Designing a nanobody against a Shewanella Fis family transcriptional regulator

The target is a Fis family transcriptional regulator from Shewanella, possibly a single domain of it: MRKSDKKIENTIRMVLTEVCERLKGEVVGFEWLTHKVNFNNVNQTLTITFMFDSFASLRSAKAALKTDEMAKEAANALAKQNIHLKNFVKQCHFDTDERNG

The starting nanobody, numbered sequentially rather than by an antibody scheme: DVQLVESGGGLVQPGGSLRLSCAASGFTSSSSAMGWFRQAPGKEREFIGAILLRSDRAYYADSEQGRFTISRDNSKNTLYLQMNSLRPEDTAVYYCAKQEGGTVISETVSGYAYWGQGTLVTVSS

Predicted structure:
């Protein structure tokens, strides 16, 4: 693990934690997120998965275009720290850990 | 000081099941997630999945095909990895890891501050 990778990871975690806490107050059913990155190409490979508490809340957020706003807000926050997502629409994913019932 | 000790590794036949345990001590309230990684011979350490400590919500790597389940006991001192339908390519050293702080899960090694020494799982006939 390289020292520069740890610094970049710490920056990503700091930014996304701040975004996550803000969006939890704004988007019904959004609760947490995950991220992964290949440090050889951060801007193209950083992916973020926004996790909702249910299929119902996820569908509602998508229908209201809240998921589009969430992706844009994350991309903008990362850009302030000089992390510029190449295609934030494709690099942001939305999911739920609810099982099909 | 956080200490993580994995156990439960061993030799298992293809198609078998195995449950790994991770005993955690020195818990701090700043911890946000615990996870499982593995490292096969000649490969980099690979994320399997993680669980949020406050909510017990689990997230699994895209490459995971539903054969593994992460859980905790009622005391929340022990993290488990249930592995089913094991294949020879699952042979690896399995590591328990813990994030320090935050409300987000990292799928990368760099996001985890604390590591156990690992437990070897060998899947062979």
């Amino acid at each position: 693990m390289r020292k520069s990778d740890k610094k970049i990871e710490n920056t990503i975690r700091m930014v996304l934690t701040e975004v996550c806490e803000r969006l939890k107050g704004e988007v019904v059913g959004f609760e947490w997120l995950t991220h992964k990155v290949n440090f050889n190409n951060v801007n193209q490979t950083l992916t973020i998965t926004f996790m909702f508490d249910s299929f119902a809340s996820l569908r509602s957020a998508k229908a209201a275009l809240k998921t589009d706003e969430m992706a844009k807000e994350a991309a903008n926050a990362l850009a302030k720290q000089n992390i510029h997502l190449k295609n934030f629409v494709k690099q942001c994913h939305f999911d739920t850990d609810e099982r099909n019932g | 000081d956080v200490q993580l000790v994995e156990s439960g590794g061993g030799l298992v036949q293809p198609g078998g099941s195995l449950r790994l345990s991770c005993a955690a001590s020195g818990f701090t309230s700043s911890s946000s997630a615990m996870g499982w990684f593995r490292q096969a011979p000649g490969k980099e350490r690979e994320f399997i999945g993680a669980i949020l400590l406050r909510s017990d919500r689990a997230y699994y790597a895209d490459s995971e095909q539903g054969r593994f389940t992460i859980s905790r006991d009622n005391s929340k001192n022990t993290l488990y990895l249930q592995m089913n339908s094991l294949r020879p390519e699952d042979t690896a050293v399995y590591y328990c890891a813990k994030q320090e702080g935050g409300t987000v899960i990292s799928e990368t090694v760099s996001g985890y501050a604390y590591w156990g020494q690992g437990t070897l799982v060998t899947v062979s006939s």

Every structure and outcome here is computed, and none has been confirmed by experiment.

Problem. Binder Ala113 has no consistent partner on the target. Does A113D improve the fit at the interface?

Solution. Yes, predicted binding improves. Asp113 forms salt bridges with target Lys6 and Arg13, so its negative charge probably suits this basic face of the helix. This variant becomes the working design.

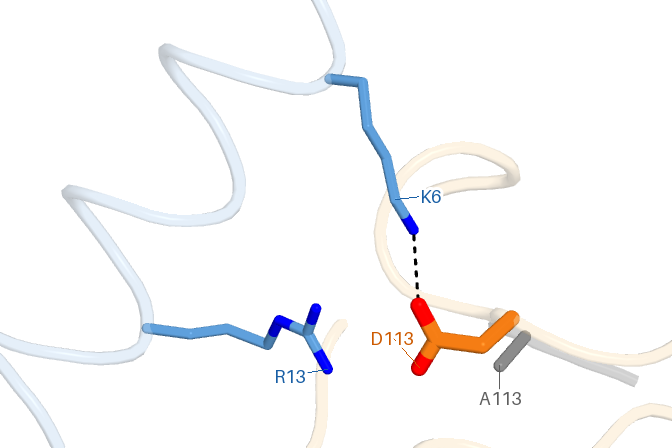
A113D beside target Lys6 and Arg13, with the old side chain gray, the new one orange and target residues blue. Only one of the repeated predictions is pictured each time, with dashes for its possible hydrogen bonds; only those that persist from model to model count as bonds in the text.

Problem. Binder Ile105 rests against target Trp32 and Thr34 and pairs its backbone with Leu33 and His35. After I105Y, how well does the nanobody bind?

Solution. Far less well, the prediction says. Tyr105 keeps the packing and backbone pairing but loses an additional hydrogen bond to target His35, while binder Arg54 nears the like-charged target Lys24. The bulkier ring may strain the fit.

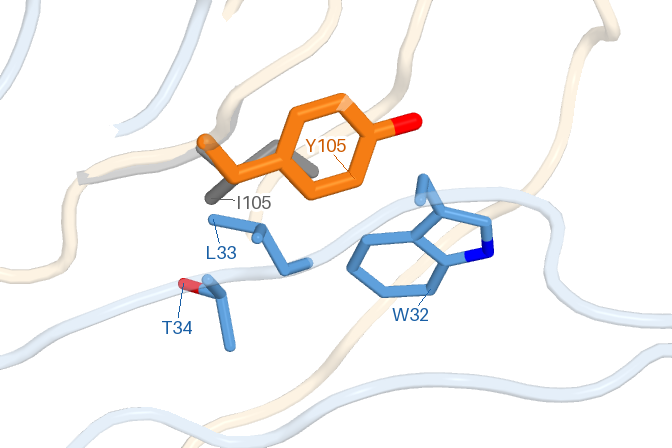
I105Y beside target Trp32, Leu33 and Thr34.

Problem. Binder Ser106 hydrogen-bonds to target Glu9 and His35. Could S106D boost affinity?

Solution. No, predicted binding falls sharply. Asp106 still touches target His35 but loses those bonds and sits near Glu9, where the negative charges probably repel.

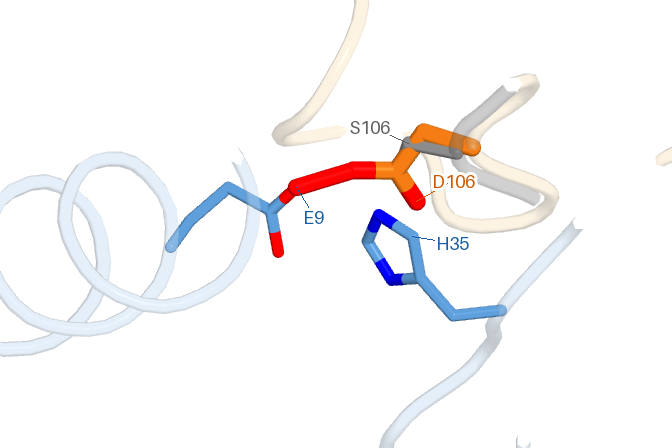
S106D beside target Glu9 and His35.

Problem. Binder Arg57 forms salt bridges with target Glu31 and Asp97, Gly102 grazes target Thr17, Val104 touches target Cys20 and Leu33, and Asp113 pairs with target Lys6 and Arg13. Can we order R57Y/G102N/V104S/D113N without worrying about losing binding?

Solution. No, expected binding drops steeply, and no reliable complex emerges. Losing Val104's hydrophobic surface and Asp113's charge may contribute, but the effects cannot be separated.

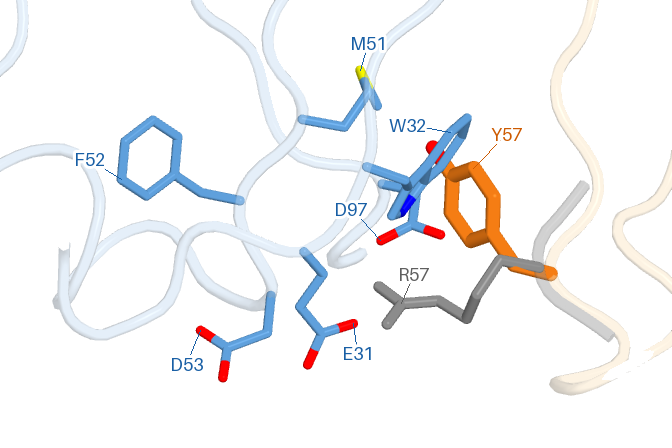
R57Y laid onto the earlier pose, near target Glu31, Trp32 and Asp97.

Problem. Binder Ile105 and Ser106 hold the target strand around His35, Thr108 contacts target Glu9, Lys36 and Val37, and Tyr112 brushes target Lys6. Does I105N/S106A/T108Q/Y112H improve complementarity?

Solution. No, modelled binding is much worse. The nanobody shifts: Asn105 bonds to target Glu9 and Gln108 to the backbone of target Val37, while Ala106 and His112 lack steady partners. Lost backbone pairing at binder position 105 is one plausible cause.

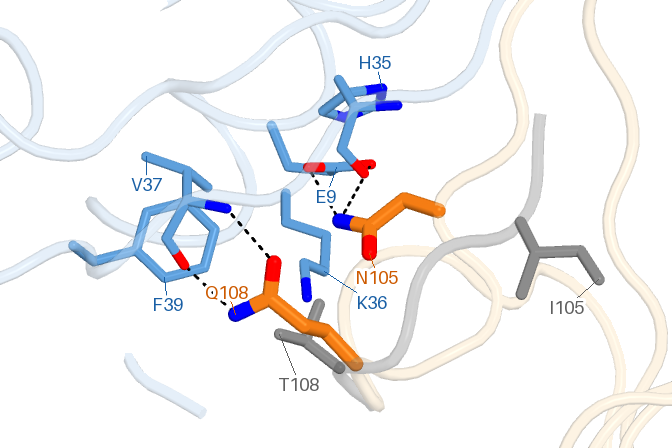
I105N and T108Q near target Glu9, His35 and Val37, with the old binder laid onto the new pose.

Problem. Binder Ser106 bonds to target Glu9 and His35, and Ser110 nestles among target Met1, Lys6, Glu9 and Phe39. How well does S106L/S110G bind?

Solution. Probably far less well, as the prediction finds no convincing placement. Leucine lacks serine's hydroxyl and glycine offers no side chain to pack, so either could be responsible.

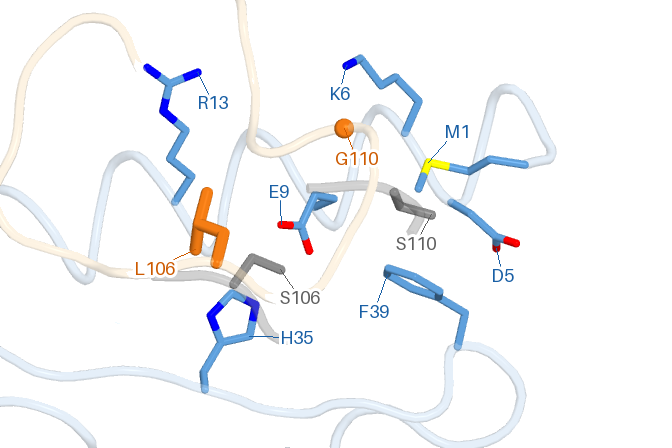
S106L and S110G near target Lys6, Glu9, His35 and Phe39.

Problem. Binder Tyr112 only brushes target Lys6. Could Y112D strengthen binding?

Solution. No, predicted binding weakens. Asp112 gains a salt bridge to target Lys6 and a hydrogen bond to Asn10, but bonds elsewhere to target Glu9, Arg13 and His35 disappear. Those losses apparently outweigh the local gain.

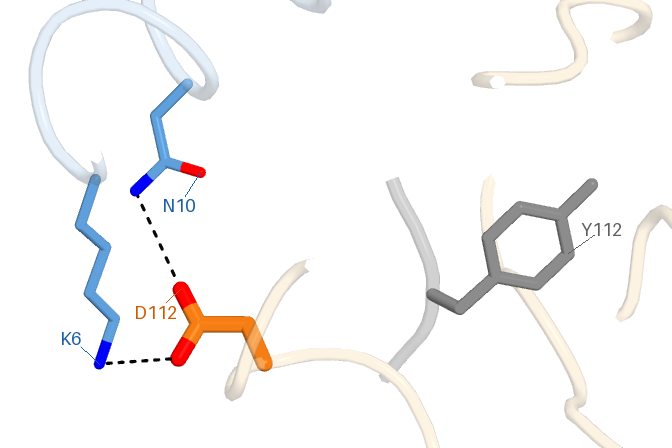
Y112D near target Lys6 and Asn10, with the old binder laid onto the new pose.

Problem. Binder Glu100 and Gly111 make backbone hydrogen bonds to target Arg13, which binder Gly101 skims, and Ser110 lies against target Met1, Glu9 and Phe39. Can we safely order E100Y/G101Q/S110M/G111K?

Solution. No, computed binding drops heavily, leaving no trustworthy structure to inspect. The larger side chains may crowd the loop where it meets the target helix.

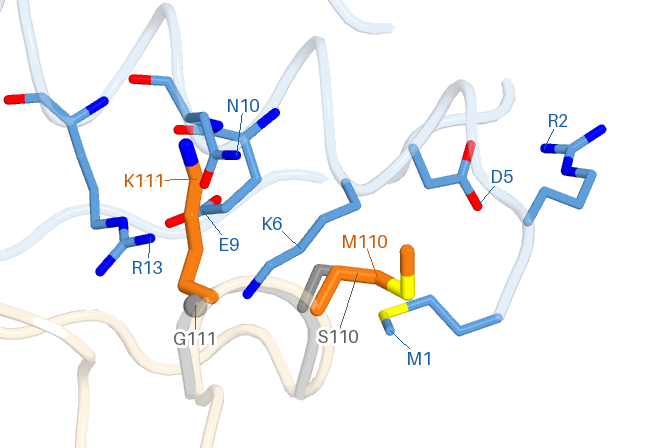
S110M and G111K laid onto the earlier pose, near target Lys6, Glu9 and Arg13.

Problem. Binder Thr103 contacts target Thr17 and Glu21, and Thr108 contacts target Glu9, Lys36 and Val37. Does T103N/T108S improve the fit?

Solution. Yes, predicted binding improves. Asn103 leans on target Trp32 and pairs its backbone with Leu33, while Ser108 meets target Phe39. Longer pairing along the strand may explain the gain, though neither replacement is tested alone. Both join the working design.

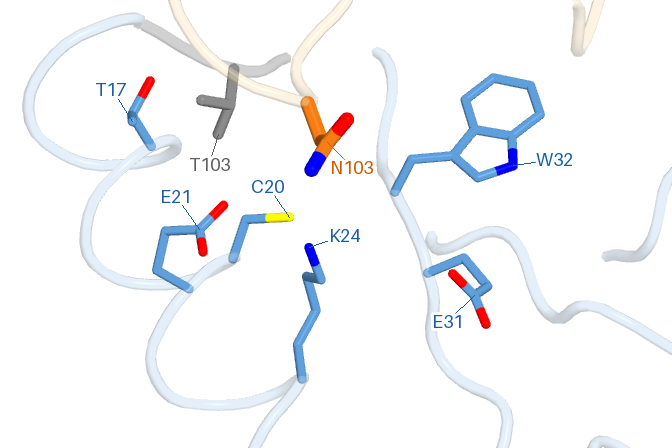
T103N near target Thr17, Glu21 and Trp32.

Problem. The backbone of binder Gly111 hydrogen-bonds to target Arg13. After G111P, how well does the nanobody bind?

Solution. Much less well by prediction, with no dependable bound arrangement. Proline's ring probably forbids a loop shape that glycine allows.

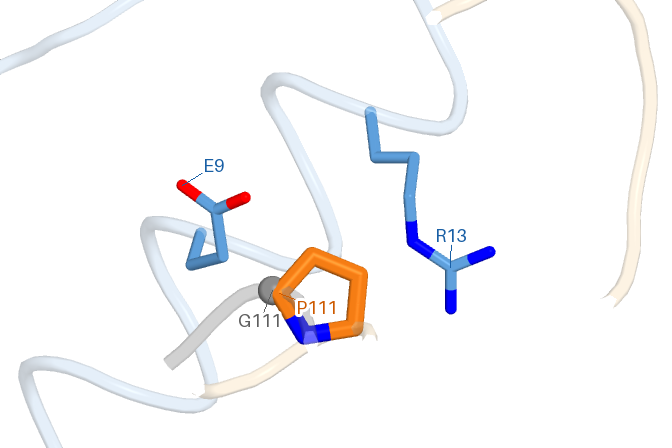
G111P beside target Glu9 and Arg13.

Problem. Binder Arg57 now touches target Trp32 and Asp53 and pairs with Asp97, while binder Asp113 bridges target Lys6 and Arg13. Could R57Q/D113S raise affinity?

Solution. No, it is expected to reduce binding. Gln57 hydrogen-bonds to target Glu31 and Trp32, but Ser113 finds no steady partner, and binder Gly111 releases target Arg13. Given the earlier A113D result, losing aspartate is the likelier cause.

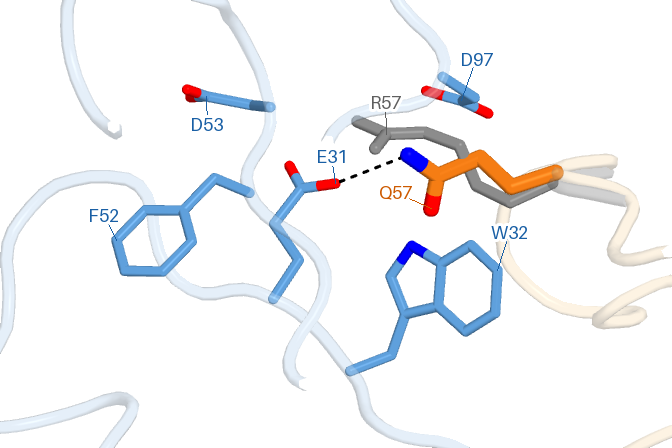
R57Q near target Glu31, Trp32 and Asp97.

Problem. Binder Arg57 pairs with target Asp97, and Ser106 bonds to target Glu9 and His35. Can we order R57D/S106M without risking binding?

Solution. No, predicted binding falls a long way, and the nanobody's placement becomes uncertain. Asp57 would face acidic target residues and Met106 lacks the hydroxyl, so both may hurt.

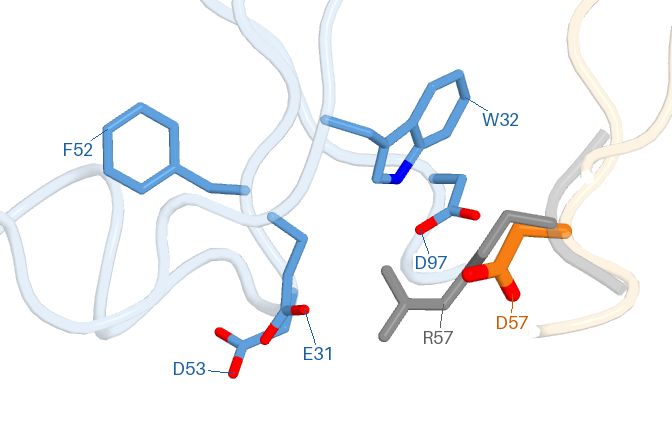
R57D laid onto the earlier pose, near target Glu31, Trp32 and Asp97.

Problem. Binder Arg57 contacts target Trp32, Asp53 and Asp97, Ala58 skims target Trp32 and Asp97, Gly101 has no steady partner, and Gly102 grazes target Thr17. Does R57K/A58T/G101S/G102A improve complementarity?

Solution. Yes, modelled binding improves. Lys57 forms salt bridges with target Glu31 and Asp97 and lies against Trp32, while the other new residues make little or no contact. Better charge pairing or a stiffer loop could help, but no single replacement can take the credit. This variant becomes the working design.

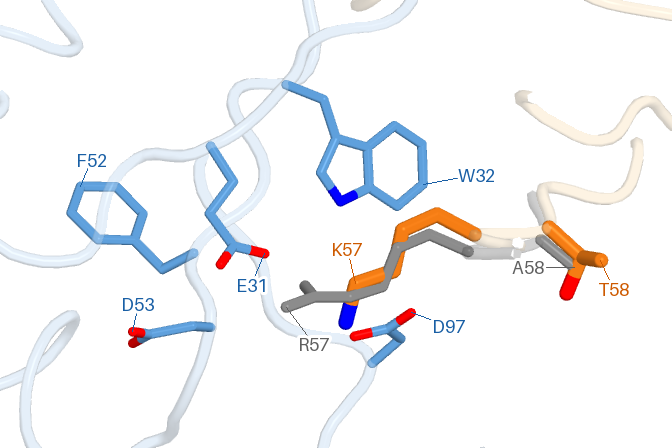
R57K and A58T near target Glu31, Trp32 and Asp97.

Problem. Binder Tyr59 covers target Trp32 and Thr34, Glu100 brushes target Arg13, Asn103 engages target Glu21, Trp32 and Leu33, and Val104 touches target Thr17 and Leu33. How well does Y59M/E100D/N103H/V104N bind?

Solution. Far less well, according to the prediction. Met59 and Asp100 keep similar contacts, while His103 trades target Glu21 and Trp32 for Lys24. Asn104 adds hydrogen bonds to target Arg13 and His35, but burying a polar amide in valine's place may cost more than they return. The other replacements could share the blame.

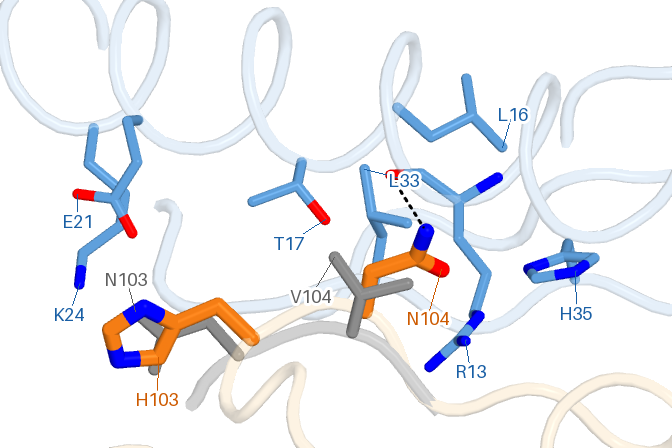
N103H and V104N near target Arg13, Lys24, Leu33 and His35.

Problem. Binder Lys57 pairs with target Glu31 and Asp97 and touches Trp32. Could K57Y boost affinity?

Solution. No, predicted binding stays about level. Tyr57 lies against target Glu31 and Trp32, so packing perhaps compensates for the lost salt bridges. The working design keeps lysine.

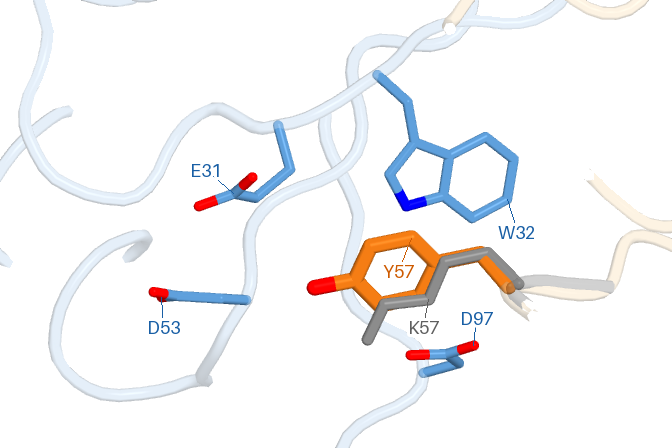
K57Y near target Glu31, Trp32 and Asp97.

Problem. Binder Lys57 pairs with target Glu31 and Asp97, and Asn103 contacts target Glu21, Trp32 and Leu33. Can we order K57R/N103S without fear of losing binding?

Solution. Yes, binding is expected to hold steady. Arg57 keeps the salt bridges, and Ser103 leaves target Trp32 but retains the bonds to Glu21 and Leu33, which probably suffices. Neither replacement is carried forward.

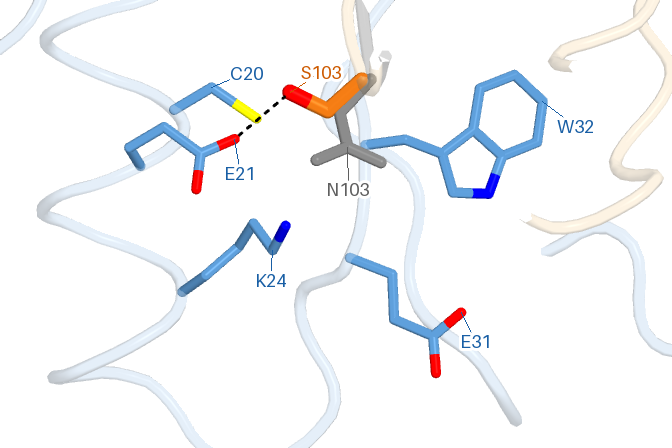
N103S near target Glu21 and Trp32.

Problem. Binder Gln99 makes only glancing contact with target Arg13. Does Q99G improve the fit?

Solution. No, computed binding is essentially unchanged. Gly99 is just as peripheral, suggesting that the side chain adds little. The working design keeps glutamine.

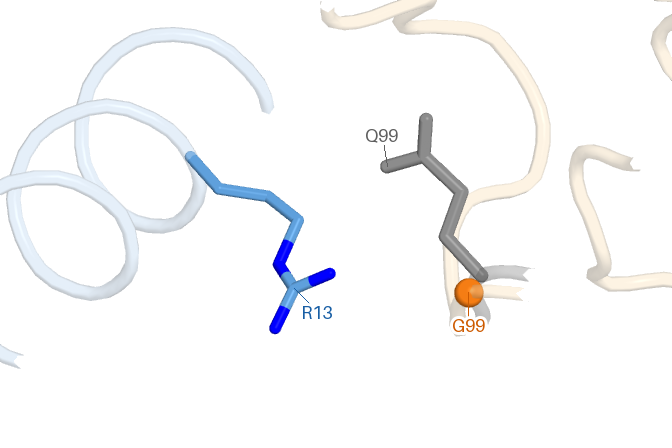
Q99G beside target Arg13.

The best design carries R57K/A58T/G101S/G102A/T103N/T108S/A113D and is predicted to bind far better than the starting nanobody: DVQLVESGGGLVQPGGSLRLSCAASGFTSSSSAMGWFRQAPGKEREFIGAILLRSDKTYYADSEQGRFTISRDNSKNTLYLQMNSLRPEDTAVYYCAKQESANVISESVSGYDYWGQGTLVTVSS

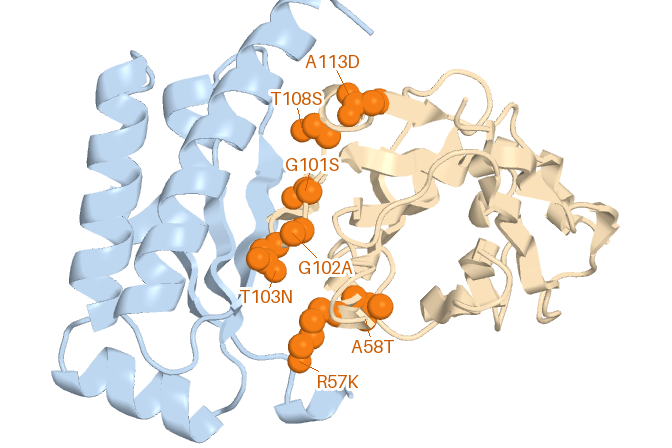
The final complex, with the target pale blue, the binder pale orange and side chains that differ from the start as orange spheres.

The predictions favor a binder whose CDR3 loop runs along the target's strand, with the backbones of binder positions 103, 105 and 107 pairing with target Leu33 and His35. That stretch does best with a small polar residue at 103, compact hydrophobic Val104 and Ile105, and serine at 106 facing target Glu9. Further along, they favor small residues at binder positions 108 and 110, glycine at 111, and aspartate at 113 to meet target Lys6 and Arg13.

In CDR2, binder Leu52, Tyr59 and position 57 gather around target Trp32, with lysine, arginine and tyrosine faring similarly at 57. The predictions argue against an acid at binder position 106 or 112, and possibly 57, and against tyrosine at 105 or proline at 111. Even an attractive new salt bridge can accompany weaker predicted binding when the loop's existing hydrogen bonds are lost.